# Tuning a nanobody against a bacterial zinc-finger protein

Target, a ubiquitin-hydrolase Zn-finger-containing protein from Bradyrhizobium (possibly one domain of it): MRSVGEAPMKSERDGINPAVKPSGTGCVDCMASGRWWFHLRRCAACGYIGCCDSSPNQHASKHYAATGHPVITSFEPGEHWFYDYRTEQPFAGPKLHPPHAHPPEQPVPGPAGAVPSNWQTLIRG

Starting nanobody: QVQLVESGGGLVQAGGSLRLSCAVSGRISLNDNMGWFRQAPGKEREFVATIMSFIGRTLYADSVKGRFTISRDTAKNMVFLQMNSLKIEDTALYYCAVQLARGIYSVIDDKEYNYWGQGTQVTVSS

Co-folded model of the target and the binder:
Amino acid sequence: MRSVGEAPMKSERDGINPAVKPSGTGCVDCMASGRWWFHLRRCAACGYIGCCDSSPNQHASKHYAATGHPVITSFEPGEHWFYDYRTEQPFAGPKLHPPHAHPPEQPVPGPAGAVPSNWQTLIRG
Amino acid sequence: QVQLVESGGGLVQAGGSLRLSCAVSGRISLNDNMGWFRQAPGKEREFVATIMSFIGRTLYADSVKGRFTISRDTAKNMVFLQMNSLKIEDTALYYCAVQLARGIYSVIDDKEYNYWGQGTQVTVSS
Repeated sequence: MRSVGEAPMKSERDGINPAVKPSGTGCVDCMASGRWWFHLRRCAACGYIGCCDSSPNQHASKHYAATGHPVITSFEPGEHWFYDYRTEQPFAGPKLHPPHAHPPEQPVPGPAGAVPSNWQTLIRG
Repeated sequence: QVQLVESGGGLVQAGGSLRLSCAVSGRISLNDNMGWFRQAPGKEREFVATIMSFIGRTLYADSVKGRFTISRDTAKNMVFLQMNSLKIEDTALYYCAVQLARGIYSVIDDKEYNYWGQGTQVTVSS
């Protein structure tokens, strides 16, 4: 039995552009404002890299609210999932333009030097 | 390597409440999903609720929405299921389960969960 949105590939859904490169290796808006992130998400439509909902600033969800781009994927090494904000379900999506993750040596949380020592108490969720 | 132990089950009157606990030992990631499933006699195991830690959101089966609340205490490595307004049809063996955040295609399919507890019985009487 498979969940809602069980189609094995989501290349036919709105919000996925396989040709678009990720914007960089860190959360765009965190870097612009001197803030920090826990985990990173990639907008499947435009390549925007934003911080996850467990992060203080939740830039990936704010990007969805601002743009309507409904699909994100993990930008964490070793994670292979897509998430659709409209259905609130994960699904298997197509291969996107590399890179598929931030470098494995990049600090989590990040960026280096911006992460408070008590960051574990500041994670939402 | 990962062990799950449920507790808090028992006999309760319809309309009552119970809180289930799940103690997790061994190594799991903050990004791994944790959920509850249940199985009534003669029925297939069904999804109840999950904390989708990989995305930072929760999901509930329609049959329990508004009555059950899942929560996690990361410091104590515990997951809870608060069950309110209990009904006779909630009678079941309740399992805690962990889904590793490697490849996730479904959070409601029990075949996609990697580690399971032994279950705790909830019996709702009229």

The site combines target strand residues, including R41, W81, Y83 and P90, with loops bearing F38, D53 and E79. All three of the binder's variable loops, CDR1 to CDR3, reach it. Numbering runs sequentially along each chain rather than by an antibody scheme.

All structures and binding outcomes here are computed, not measured. Each step swaps binder residues in the working design, the best so far, and is compared with it.

## Step 1: I104→R

Problem: I104 in CDR3 rests on target W81 and P90. Can arginine take its place?

Solution: The variant scores below the working design and has no reliable pose. A charged side chain probably suits these nonpolar rings poorly.

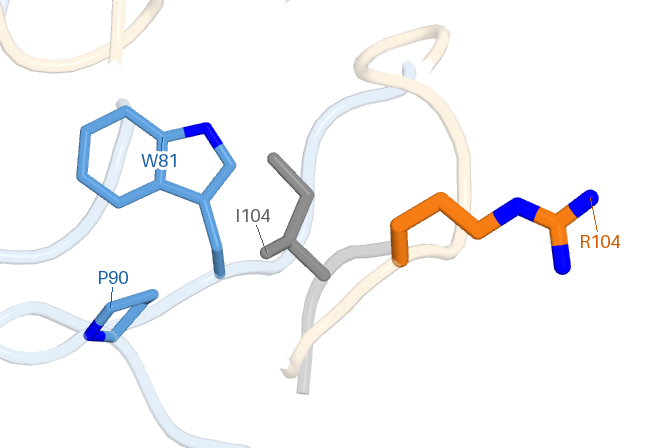
I104→R beside target W81 and P90, with the old side chain gray, the new one orange and target residues blue. Only one of the repeated predictions is pictured each time, with dashes for its possible hydrogen bonds; the description keeps to bonds found in a majority of the models.

## Step 2: L30→Y/Y105→I

Problem: L30 in CDR1 packs against target F38, and Y105 in CDR3 against target A92. What happens when one gains a ring and the other loses one?

Solution: The pair is predicted to stabilize the complex and enters the working design. Y30 keeps target F38, adds I123 and hydrogen-bonds to the R124 backbone, while I105 still meets target A92. Tyrosine's reach may help, but neither swap is tested alone.

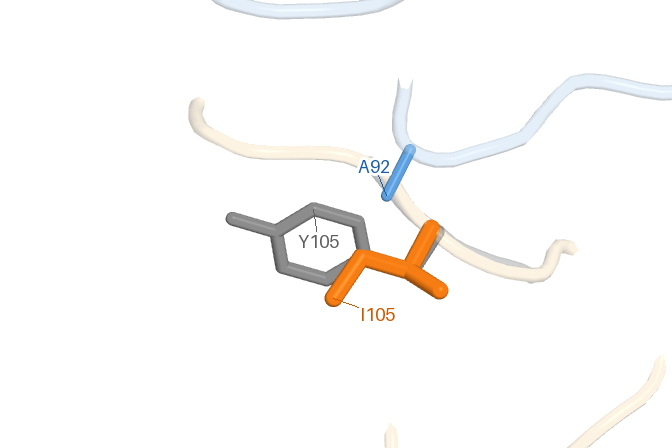
Y105→I beside target A92.

## Step 3: I104→W/V107→F

Problem: In CDR3, I104 and V107 both touch target P90. I104 also packs on target W81 and shares a backbone hydrogen bond with H80. Do aromatics fit here?

Solution: This variant scores far below the working design, with no dependable pose. Either ring, or both, may crowd the surface around the proline.

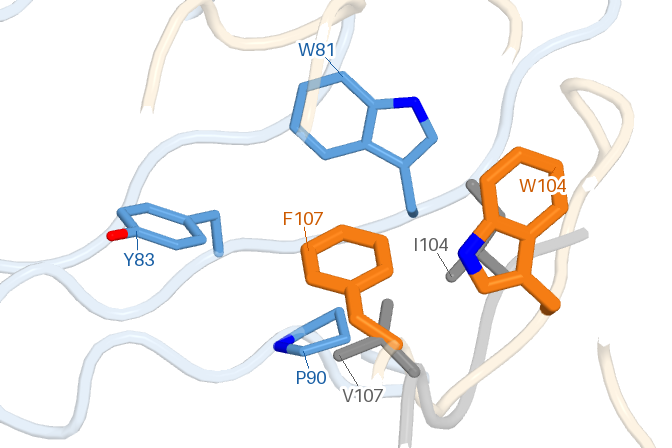
I104→W/V107→F with target W81, Y83 and P90.

## Step 4: N31→L

Problem: N31 in CDR1 hydrogen-bonds to target E79. How does a nonpolar residue compare?

Solution: The two score about level, so N31 stays. L31 only grazes E79, and binder Y30 loses target F38. The hydrogen bond appears dispensable at this stage.

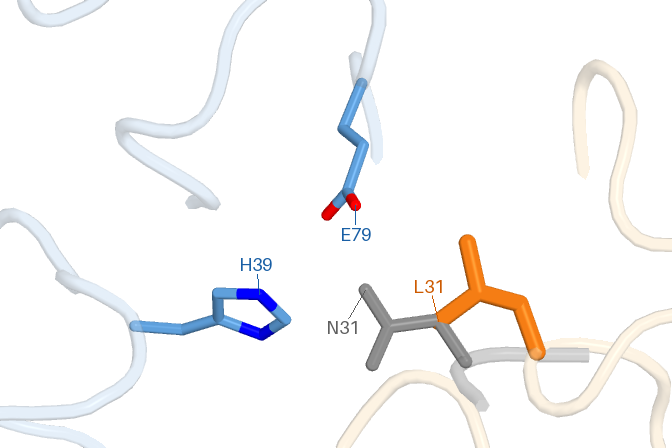
N31→L near target H39 and E79.

## Step 5: Y30→T/F54→H

Problem: Y30 contacts target F38, I123 and R124. F54 in CDR2 lies against target W81 and P90, its backbone hydrogen-bonded to R41. Can smaller polar residues serve?

Solution: The swaps are predicted to destabilize the complex greatly, and no clear pose emerges. Lost aromatic packing is a plausible cause, though the two effects cannot be separated.

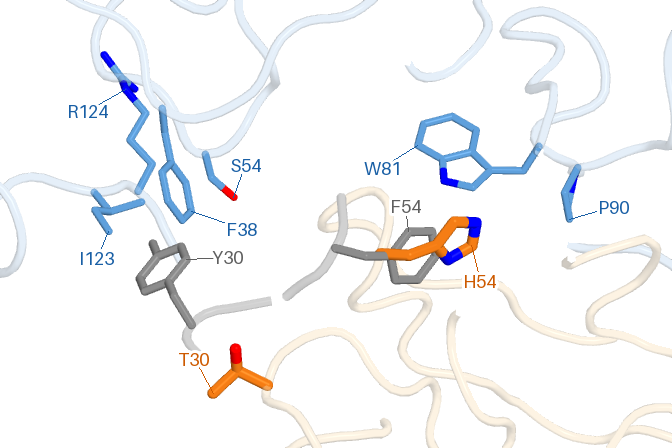
Y30→T/F54→H with target F38, S54, W81, P90, I123 and R124.

## Step 6: M52→W

Problem: M52 in CDR2 just brushes target Y83, E88 and P90. What does a larger side chain do?

Solution: Tryptophan scores far below methionine and leaves the pose uncertain. Light contact need not mean spare room, and the rigid indole may not fit.

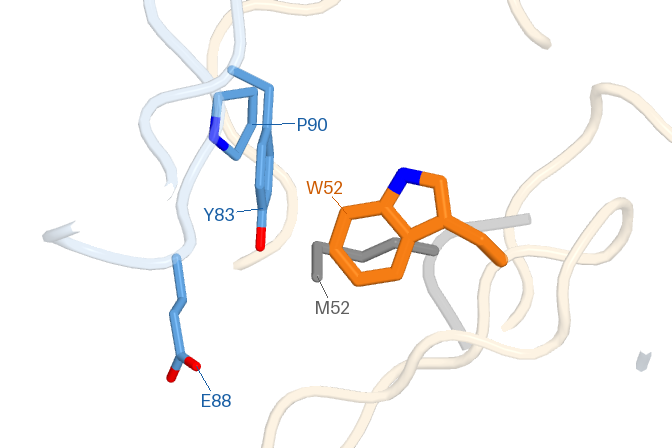
M52→W laid onto the earlier design's pose, near target Y83, E88 and P90.

## Step 7: I55→T/I104→L

Problem: I55 in CDR2 packs against target W81 and Y83, and I104 against target W81 and P90. How do two modest changes fare?

Solution: They score far below the working design, without a trustworthy pose. Threonine adds polarity and leucine moves a branch point, so either could disturb packing around W81.

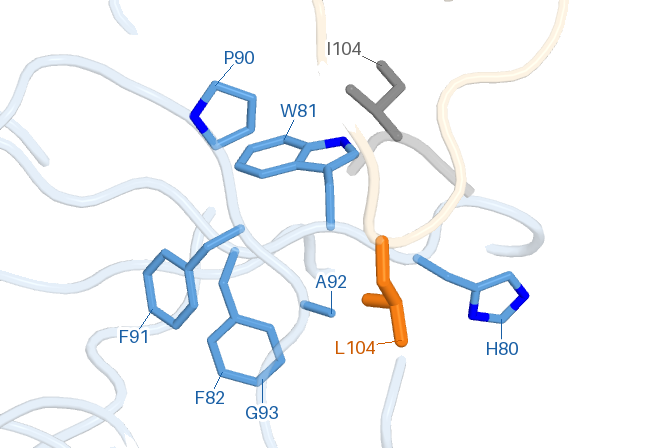
I104→L laid onto the earlier design's pose, with target H80, W81 and F82 and the stretch from P90 to G93.

## Step 8: N31→H

Problem: N31 has its hydrogen bond to target E79. What does histidine offer?

Solution: Predicted stability is essentially unchanged, and N31 is kept. H31 preserves that bond and also packs against and hydrogen-bonds to target H39. The extra contacts bring no evident gain.

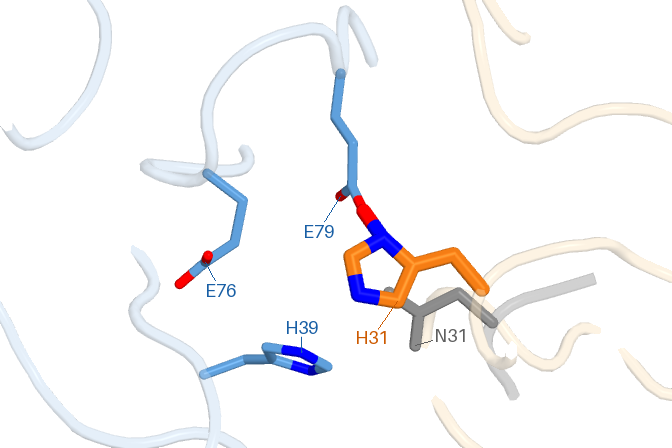
N31→H with target H39, E76 and E79.

## Step 9: I55→Q

Problem: I55 sits against target W81 and Y83. Can glutamine fill that role?

Solution: A large destabilization is predicted, with no convincing pose. Because the swap stands alone, it suggests that this aromatic patch favors a nonpolar partner, which also fits step 7.

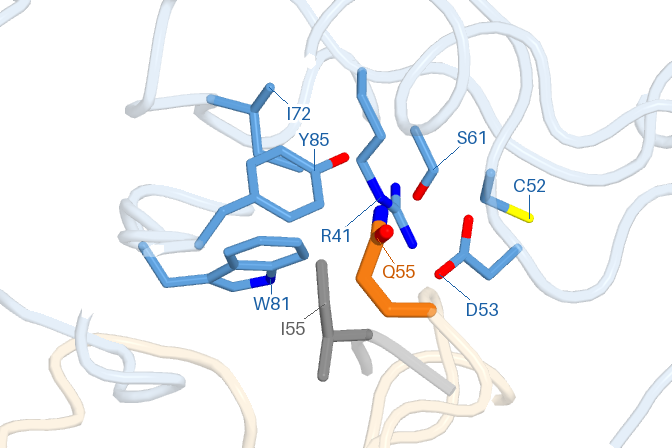
I55→Q among target R41, C52, D53, S61, I72, W81 and Y85.

## Step 10: F54→R/R102→Y

Problem: F54 packs on target W81 and P90, while R102 in CDR3 skims target G78, H80 and W81. What if the aromatic and the charge change places?

Solution: The result scores below the working design. R54 touches target W81 and forms a salt bridge with E79, but Y102 finds no steady partner. The pose shifts: binder L59 gains target E88, while binder Y30, N31 and I104 lose target F38, E79 and W81, respectively. The salt bridge apparently cannot offset these losses.

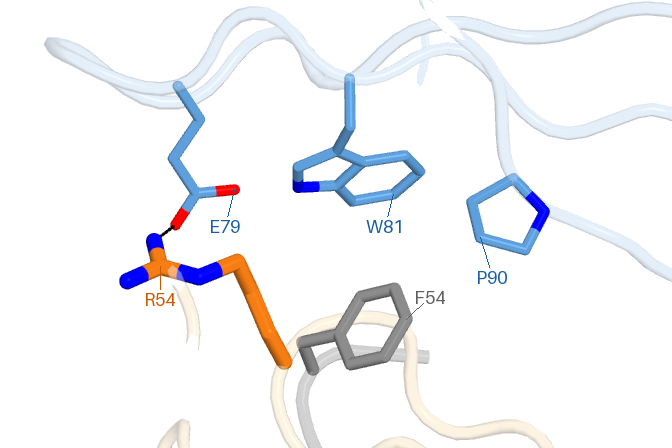
F54→R with target E79, W81 and P90.

## Step 11: M52→Y/F54→I

Problem: M52 lightly touches target Y83, E88 and P90, and F54 covers target W81 and P90. Can the aromatic ring move from position 54 to 52?

Solution: The pair scores far below the working design, and its pose is unresolved. Crowding at 52 would echo step 6, but losing the ring at 54 could also matter.

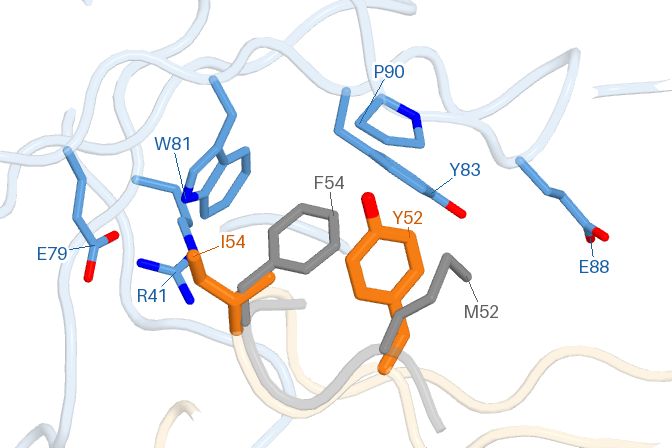
M52→Y/F54→I with target R41, E79, W81, Y83, E88 and P90.

## Step 12: G56→V

Problem: G56 in CDR2 makes no steady target contact. What does adding a side chain do?

Solution: Valine is predicted to stabilize the complex greatly and joins the working design. It packs against target D53, S54 and G125, probably filling vacant space. Binder N31 gains a hydrogen bond to target R41, and binder N31 and A101 now pack on target E79, although binder I55 leaves target W81.

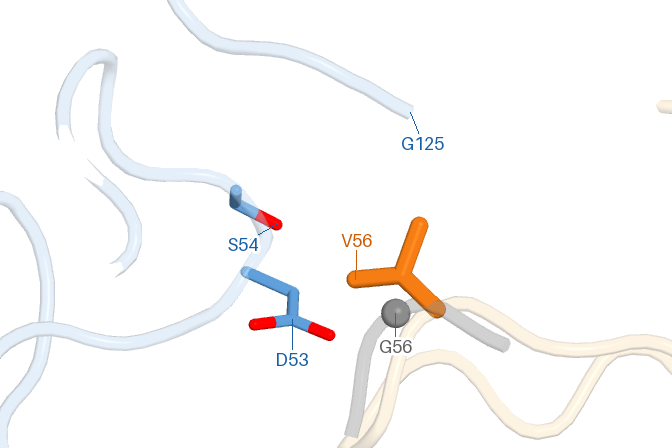
G56→V with target D53, S54 and G125.

## Step 13: Y30→S/I104→W

Problem: Y30 packs on target F38 and I123, and I104 contacts target H80, W81 and P90. What follows from shrinking one and enlarging the other?

Solution: The variant falls far below the working design. S30 has no steady contact, and W104 keeps target W81 and P90 but lacks the H80 backbone bond. The pose moves, bringing binder M52 onto target P90 and binder R102 onto target G78, while undoing the N31 and A101 gains of step 12. Bulk at 104 may contribute, but it is not isolated.

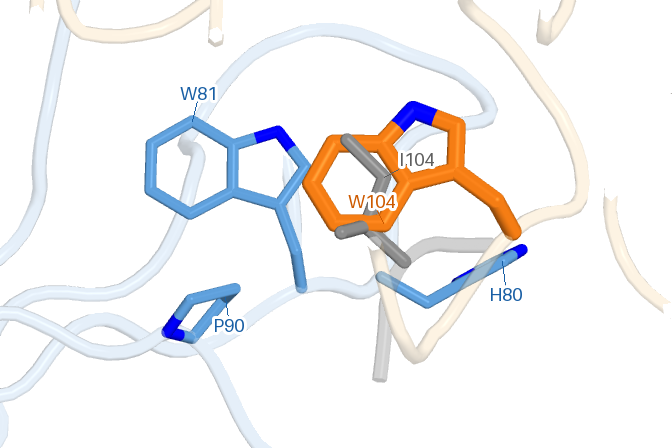
I104→W with target H80, W81 and P90.

## Step 14: V107→L

Problem: V107 rests on target P90. Does one more carbon matter?

Solution: Leucine is predicted to destabilize the complex substantially. It still touches P90, but binder I104 loses its backbone bond to target H80. The longer side chain may push CDR3 out of position, as phenylalanine might in step 3.

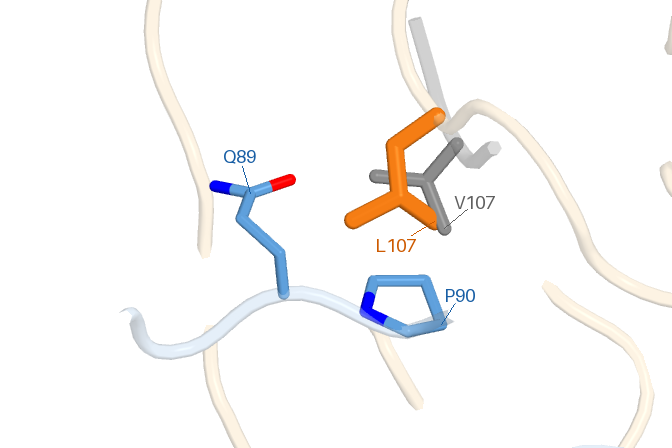
V107→L beside target Q89 and P90.

## Step 15: Y30→T/N31→S

Problem: Y30 packs on target F38 and I123, and N31 now hydrogen-bonds to target H39, R41 and E79. How do two small hydroxyl residues compare?

Solution: They score about even with the working design and are not adopted. T30 barely reaches target F38 and H39, and S31 bonds only to target E79. The thinner contacts do not explain the tie. It casts suspicion on F54→H in step 5, although the surrounding sequence differs.

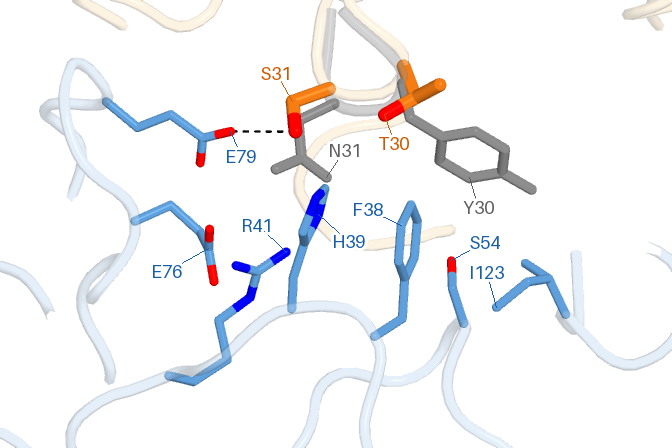
Y30→T/N31→S with target F38, H39, R41, S54, E76, E79 and I123.

## Step 16: N31→D

Problem: N31 hydrogen-bonds to target H39, R41 and E79. What does a negative charge do among these mixed neighbors?

Solution: Aspartate scores above asparagine and is carried forward. D31 forms a salt bridge with target R41, hydrogen-bonds to H39 and packs on H39 and E79. The bridge seems to outweigh both the nearby like charge of E79 and the loss of binder R102's backbone bond to target H80. None of the neutral residues tried here offers that charge pairing.

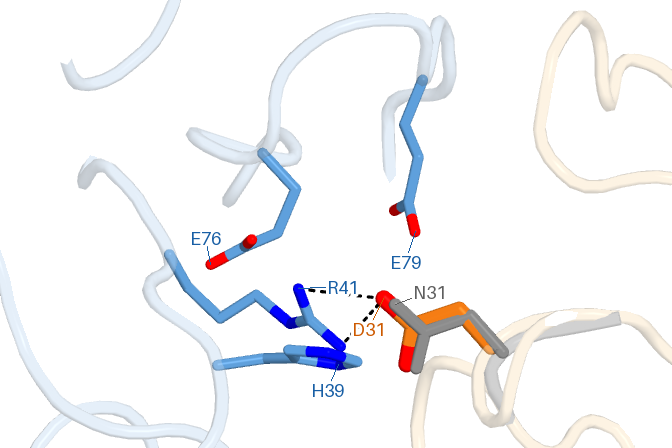
N31→D with target H39, R41, E76 and E79.

## Step 17: L59→Y/G103→K

Problem: L59 in CDR2 grazes target Q89, and G103 in CDR3 grazes target H80. What do larger residues do at these margins?

Solution: Together they are predicted to stabilize the complex, and both are kept. Their own contacts remain faint and do not explain the gain. Binder R102 recovers its backbone bond to target H80, perhaps through a change in loop shape, but neither swap can be credited alone.

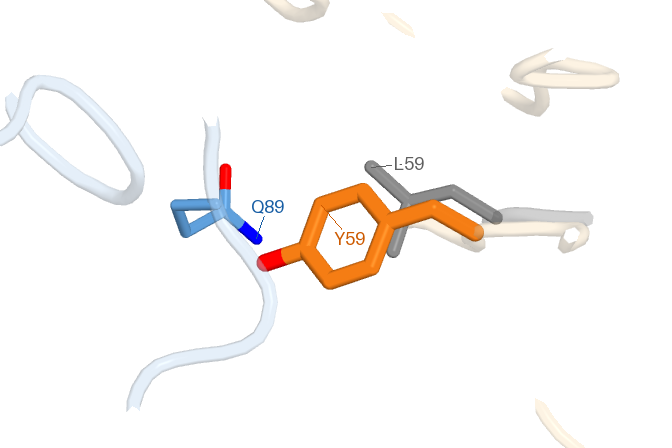
L59→Y beside target Q89.

## The resulting design

The best design carries L30→Y/N31→D/G56→V/L59→Y/G103→K/Y105→I. It scores far above the starting nanobody, and its interface is predicted with confidence.

Final sequence: QVQLVESGGGLVQAGGSLRLSCAVSGRISYDDNMGWFRQAPGKEREFVATIMSFIVRTYYADSVKGRFTISRDTAKNMVFLQMNSLKIEDTALYYCAVQLARKIISVIDDKEYNYWGQGTQVTVSS

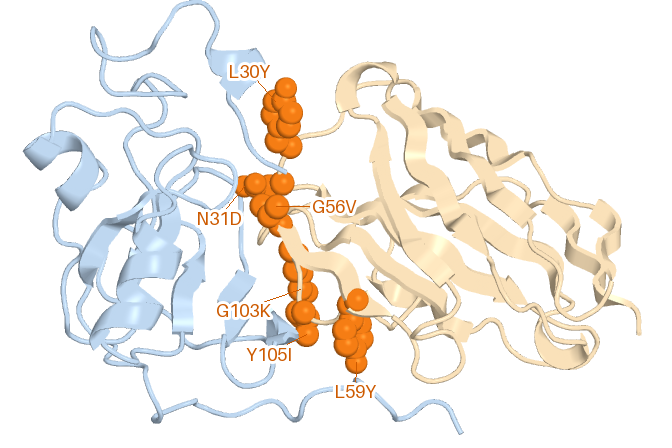
The whole final complex, with the target pale blue, the binder pale orange and side chains that differ from the start as orange spheres.

## What this target wants from a binder

The predictions favor a closely fitted nonpolar core over target W81, Y83 and P90. The binder supplies an aromatic at 54, isoleucines at 55 and 104, and a compact valine at 107. The case for F54 is less direct, since it is only ever swapped alongside another residue.

Around that core, they favor valine at binder position 56, against target D53, S54 and G125, and aspartate at 31, facing target R41. Binder R57 pairs with target D53, though it is never varied. Binder residues 101, 102 and 104 form backbone hydrogen bonds with target H80, so the shape of CDR3 probably matters. Position 30 appears more flexible in its requirements.

The predictions disfavor polar residues at binder position 55, arginine at 104, and extra bulk at 52 or 107.